An arginine on one helix of the target, a DUF982 domain-containing protein, met the third binding loop (CDR3) of a nanobody through charge, hydrogen bonding and packing at once. The nanobody's second loop (CDR2) lay across the adjoining helical surface.

Target sequence: MDRLQFFMPVRLVVGSDEIVTEIYSVDQALDFLQAWPVGRQGPVYRTTLKACTAAMIDQVTAEDARRSFMAFSRMTGLLSRDATIPPAPDPDAWTRPAAK

Starting nanobody: EVQLVESGGGLVQPGGSLTLSCAASGFTFSDYAMAWYRQAPGKKRELVAGIFTAGFADFMDSVKGRFTISRDNAKNSVYLQMNSLRAEDTAVYYCAAADAVGSEYNNYWGQGTLVTVSS

This is the structural model for those sequences.
């Protein structure tokens, strides 16, 4: 699925261990979203899922999906080690499902 | 010098409508996902709606069917159309922007606009 590969991976920091996870494709983004906690599946999660699903069926590009997943990651506070900027003030359901 | 300036708030009766606008400057607007948050007195701030760069949008469950969101990249603006307003929609509404390209790690917030729904 070369059409579904991201030109630049999305790098996430997940969990209390601050492990960096790299997401290289729409498929990997969907795997990540599938594991997202049910109680934290708000508007940004659902919008990202729509974009990634649309990319799987060629309704949008892999870059459109990557941008959606990037925004999801930013708004939920998951982006990698440049986390010197706090996430937007948001209900706890959005920011860190596995946060300490 | 990033700015997000909300407008369109005010006092409205239950069942009424308002359109909120957020004008953005100081960044490449088309590279950013935009969202509306709200915060009522004594409550946590909550995400109301988001709209991404490719135009995908969604809403918190309690406002689905009543609110719509749109963006106009030529005017660097995002809009929240609020219909069938209820007292529970009373809050300060904030515009927010999140970089969707990955070139920066900045989130930006507006100063908010007050919406009061009162009989």

That arginine was R74. All structures and binding outcomes here were computational estimates, and none was measured. Numbering is sequential along each chain and follows no antibody scheme. Every substitution was made in the binder, on the best design so far, called the template.

## Mutant 1: F56I+G102T

Binder F56 in CDR2 rested on target K50, A51, A54 and V60, while G102 in CDR3 grazed target M70 and R74. According to the prediction, the mutant bound worse than the template. It could not be placed with confidence. Isoleucine may have covered the largely nonpolar patch less well than a ring, but neither substitution was tested alone.

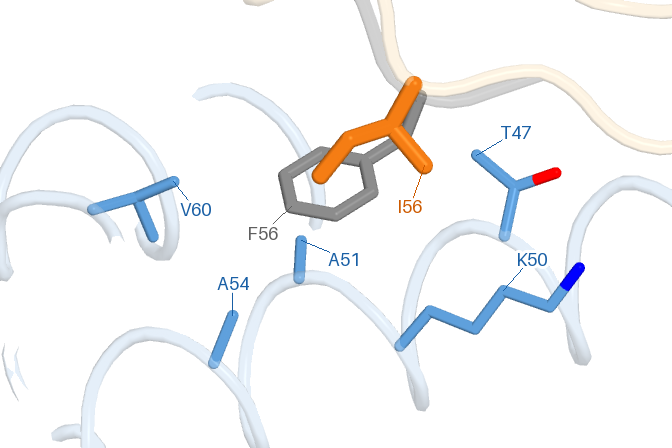
F56I beside target K50, A51, A54 and V60, with the old side chain gray, the new one orange and target residues blue. The close-ups each come from a single predicted structure, whose polar contacts are dashed; the description keeps to bonds found in a majority of the models.

## Mutant 2: A35S

Binder A35 in CDR1 lay just within reach of target M75. Serine in its place hurt predicted binding. No reliable pose emerged, though a hydroxyl may have been poorly suited to the neighborhood of a methionine.

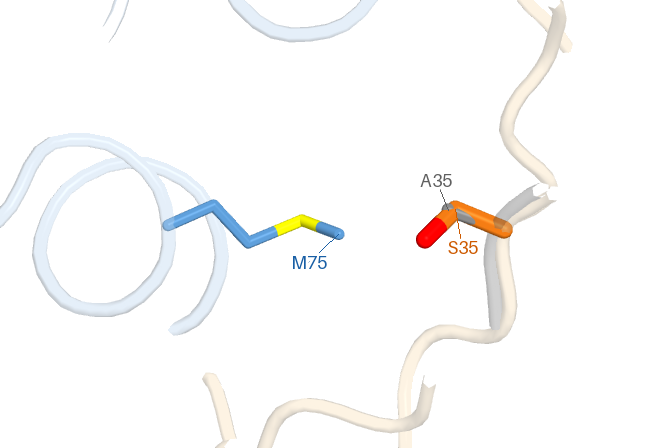
A35S laid onto the template's pose, near target M75.

## Mutant 3: F56L+F59Y

Binder F56 covered the patch around target A51, and F59 shared a backbone hydrogen bond with target R46. Here the pair lowered computed binding and left the pose uncertain. As with isoleucine, loss of the flat ring at position 56 was a plausible but unproven cause.

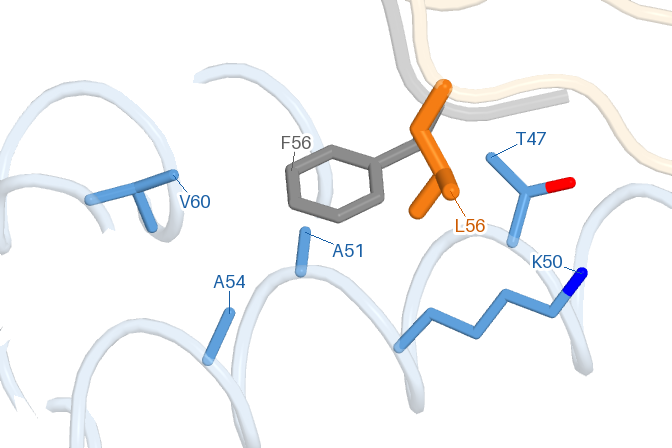
F56L laid onto the template's pose, with target K50, A51, A54 and V60.

## Mutant 4: S103E

Binder S103 in CDR3 had no steady partner on the target. The mutant was predicted to bind about as well as the template, and was not kept. Glutamate lay against target M8, a contact that perhaps only repaid the cost of partly shielding a charge from water.

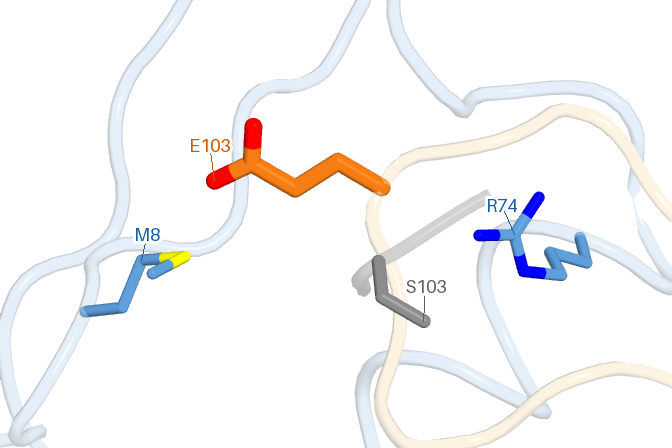
S103E with target M8 and R74.

## Mutant 5: A100D+E104Y

Binder A100 leaned on target R67, and E104 shared a backbone hydrogen bond with target R74. These substitutions hurt modelled binding. Although aspartate might seem a natural partner for arginine, no dependable pose showed such a pairing or explained the loss.

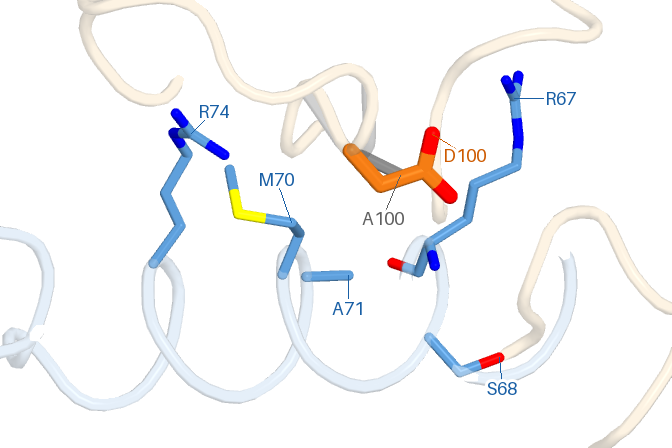
A100D among target R67, S68, M70, A71 and R74.

## Mutant 6: F59W+G102Y

Binder F59 had its backbone bond with target R46, while G102 brushed target M70 and R74. Here the larger residues lowered predicted binding. The pose was unresolved, so crowding or the loss of glycine's flexibility remained conjecture.

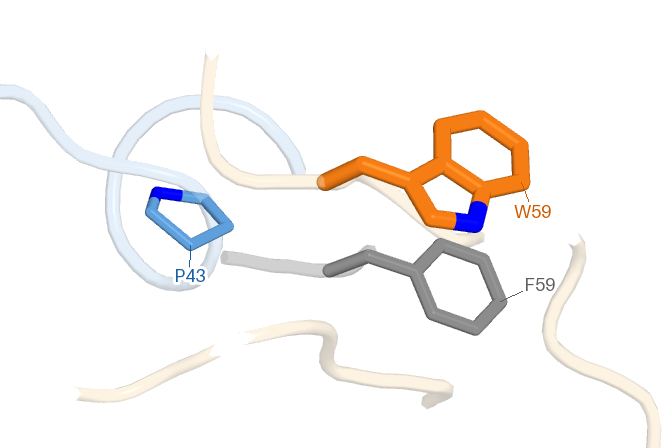
F59W near target P43.

## Mutant 7: A35Y+D99M

Binder A35 scarcely met target M75, whereas D99 held target R74 by a salt bridge, packing and a backbone hydrogen bond. By the prediction, this mutant bound less well than the template. Its contacts could not be assigned. Methionine could not have kept the salt bridge, but the bulk of tyrosine may also have mattered.

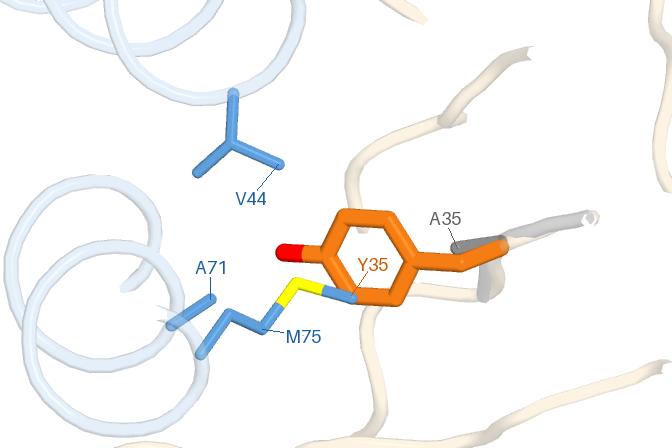
A35Y laid onto the template's pose, with target V44, A71 and M75.

## Mutant 8: F59H+A98P

Binder F59 made the backbone link with target R46, and A98 in CDR3 sat against target R74 and M75. The double substitution hurt computed binding, with no trustworthy pose. Proline lacks an amide hydrogen and restricts the backbone, so it may have distorted the loop, though histidine could have shared the blame.

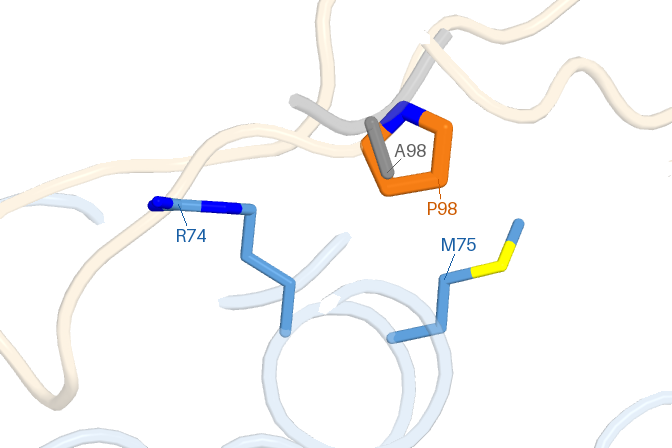
A98P laid onto the template's pose, beside target R74 and M75.

## Mutant 9: F59I

Binder F59, the backbone partner of target R46, was now changed alone. Here isoleucine lowered predicted binding, and the pose was uncertain. A backbone bond requires no particular side chain, so the effect was probably indirect, perhaps through branching close to the main chain or loss of the ring's support.

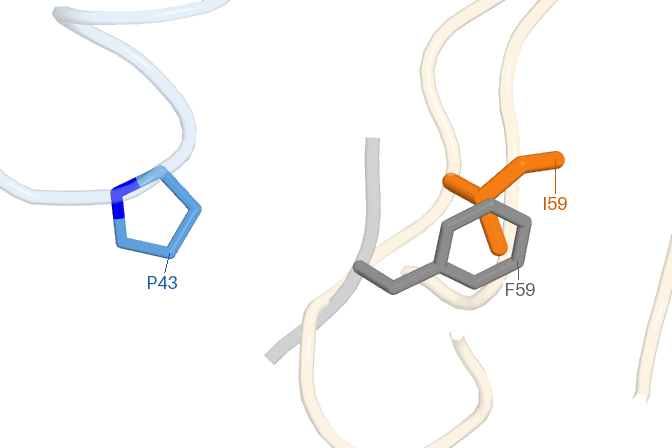
F59I near target P43.

## Mutant 10: N107Y

Binder N107 in CDR3 made only glancing contact with target R74 and I85. The tyrosine mutant was predicted to bind worse than the template. It yielded no firm pose, and those slight contacts did not explain the result.

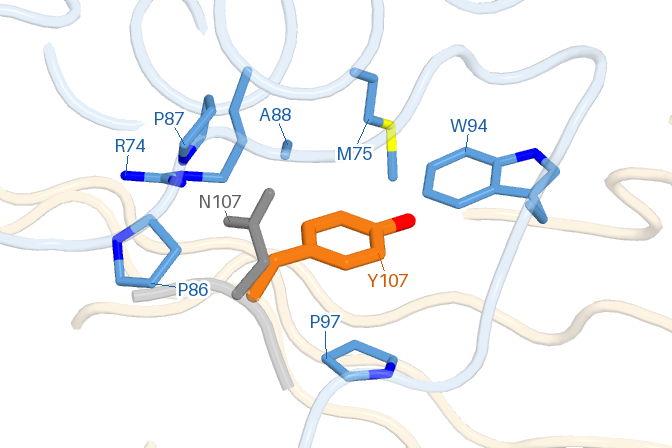
N107Y with target R74, M75, P86 and W94.

## Mutant 11: A57S

Binder A57 in CDR2 shared a backbone hydrogen bond with target K50. Serine helped predicted binding, and this mutant became the template. S57 kept the same bond and added no contact. Its small hydroxyl may have steadied the loop or suited a partly solvated position.

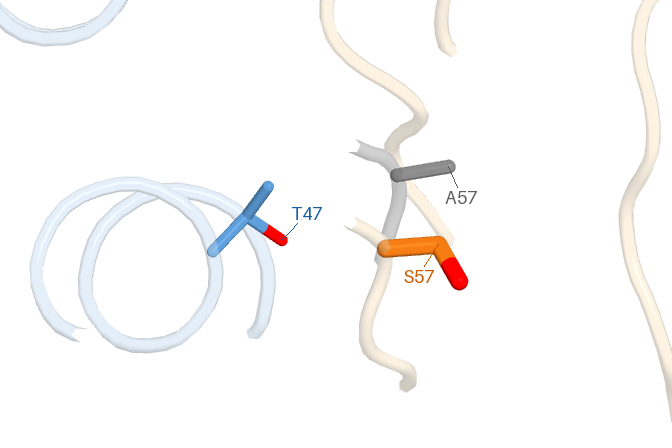
A57S beside target T47.

## Mutant 12: F59Y+N107T

In the new template, binder F59 retained its backbone bond with target R46, and N107 skimmed target R74. Here the pair lowered computed binding sharply, leaving no credible pose. Taken with N107Y, this hinted that asparagine supported the shape of CDR3, although N107T was not isolated.

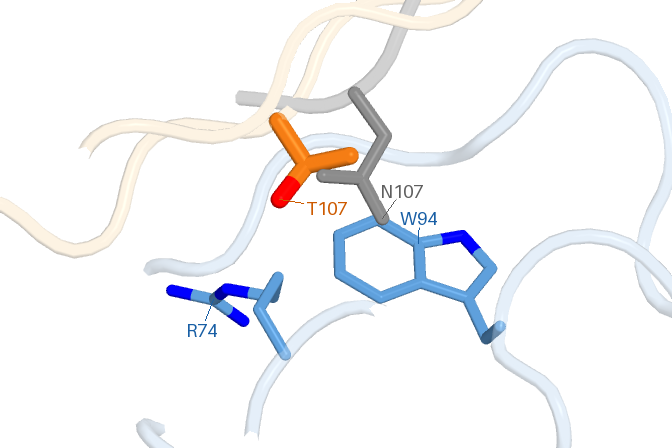
N107T with target R74 and W94.

## Mutant 13: S103E+Y105P

Binder S103 and Y105 each touched target R74 only lightly. According to the prediction, the mutant bound far better than the template, which it replaced. The pose shifted: E103 formed a salt bridge with target R11 and a backbone hydrogen bond with R74, while P105 settled against target D82.

Since S103E alone had been neutral, proline may have shaped the loop so that the acid reached a countercharge. However, Y105P was never tried alone, and the earlier mutant also lacked S57.

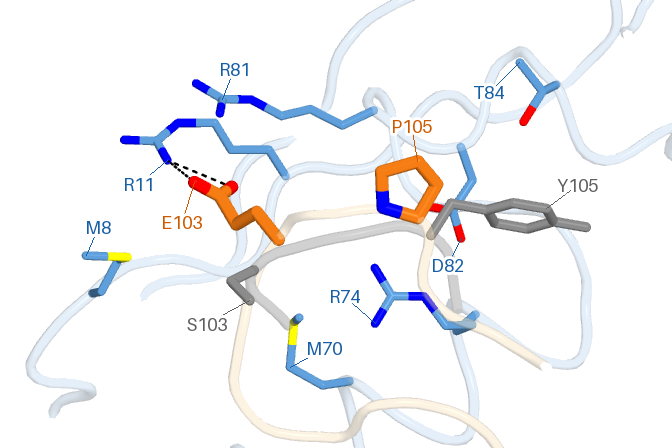
S103E+Y105P with target M8, R11, R74 and D82.

## Mutant 14: S57T+E103S

Binder S57 had the backbone bond with target K50, and E103 engaged target R11 and R74. These substitutions hurt modelled binding severely. No pose was secure. Removal of the charge facing R11 was a likely cause, though threonine's extra methyl may have contributed.

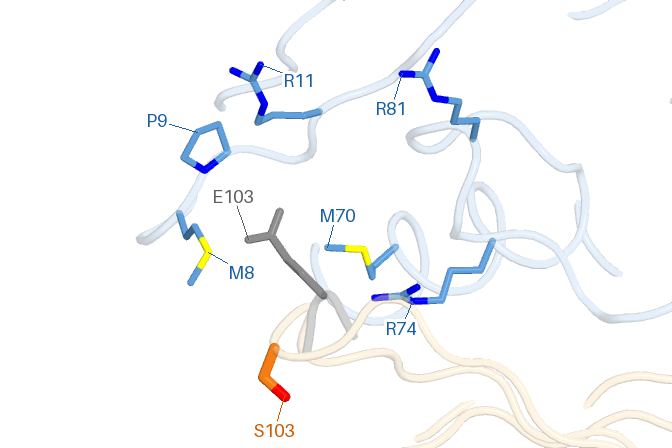
E103S with target M8, R11 and R74.

## Mutant 15: G50A+A98V

Binder G50 in CDR2 grazed target P43 and T47, while A98 rested on target R74 and M75. Here the pair raised predicted binding, and both were carried forward. A50 lightly touched target V44 and T47, and V98 kept the partners of A98. Slightly larger nonpolar side chains probably filled spare space, but their contributions could not be separated.

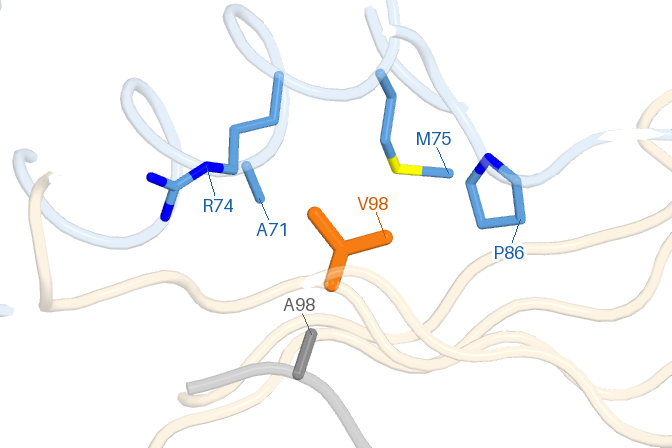
A98V among target A71, R74, M75 and P86.

## Mutant 16: D58S+E103T

Binder D58 formed salt bridges with target R46 and K50, lay against P43 and R46, and shared a backbone hydrogen bond with T47. Binder E103 engaged target M8, R11 and R74. The mutant was predicted to bind far worse than the template.

S58 merely rested on target P43 and V44, and T103 hardly reached M8. In the binder framework, L47 moved from target P43 and V44 to M75, which binder Y37 lost. Binder F56 and S57 gained contact with target T47, but this apparently could not replace the salt bridges missing from both loops.

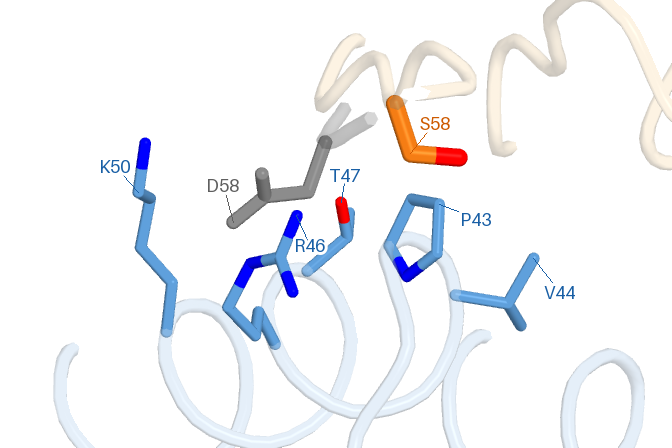
D58S with target P43, V44, R46, T47 and K50.

## Mutant 17: F59Y

Binder F59 still shared its backbone bond with target R46. Tyrosine left predicted binding about unchanged, and the template was retained. The bond persisted, and binder Y37, V98 and N107 gained contact with target W94 to no evident benefit. Unlike isoleucine in the starting design, tyrosine may have preserved the ring's support for the loop.

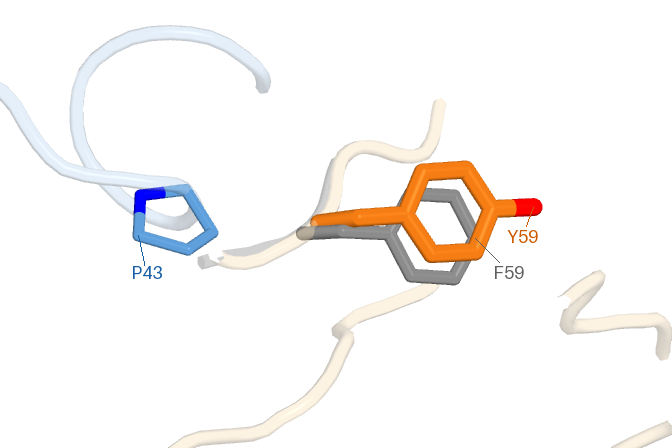
F59Y near target P43.

## The resulting design

The best design was mutant 15, which carried G50A+A57S+A98V+S103E+Y105P and was predicted to bind far better than the start, with a confidently modelled interface.

Final sequence: EVQLVESGGGLVQPGGSLTLSCAASGFTFSDYAMAWYRQAPGKKRELVAAIFTAGFSDFMDSVKGRFTISRDNAKNSVYLQMNSLRAEDTAVYYCAAVDAVGEEPNNYWGQGTLVTVSS

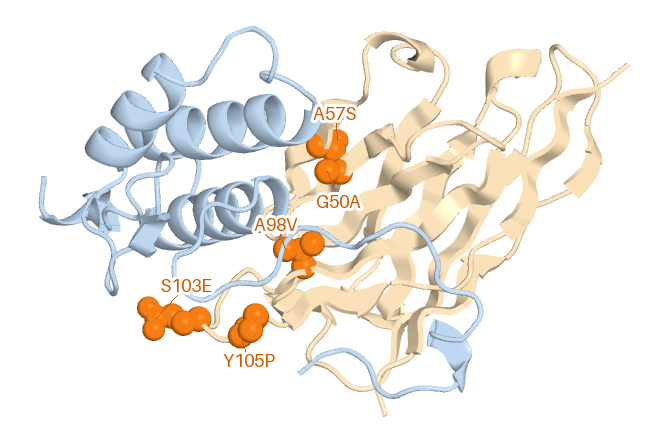
The final complex, with the target pale blue, the binder pale orange and side chains that differ from the start as orange spheres.

The predictions favored nonpolar packing on the target's helices, flanked by acids facing its basic residues. Binder F52 and F56 laid aromatic rings over the surfaces around target T48 and A51, while Y37 and V98 met target M75 and L47 met P43 and V44. Among the binder's acids, D58 paired with target R46 and K50, D61 with R46, D31 with R67, and E103 with R11. CDR3 held target R74 through backbone hydrogen bonds at D99, G102, E103 and E104.

In the binder, they also favored serine at 57, glutamate at 103 together with proline at 105, alanine at 50 together with valine at 98, and phenylalanine or tyrosine at 59. They disfavored A35S, F59I and N107Y individually, as well as combinations that removed the ring at 56, enlarged G102, or gave up the acids at 58, 99 or 103.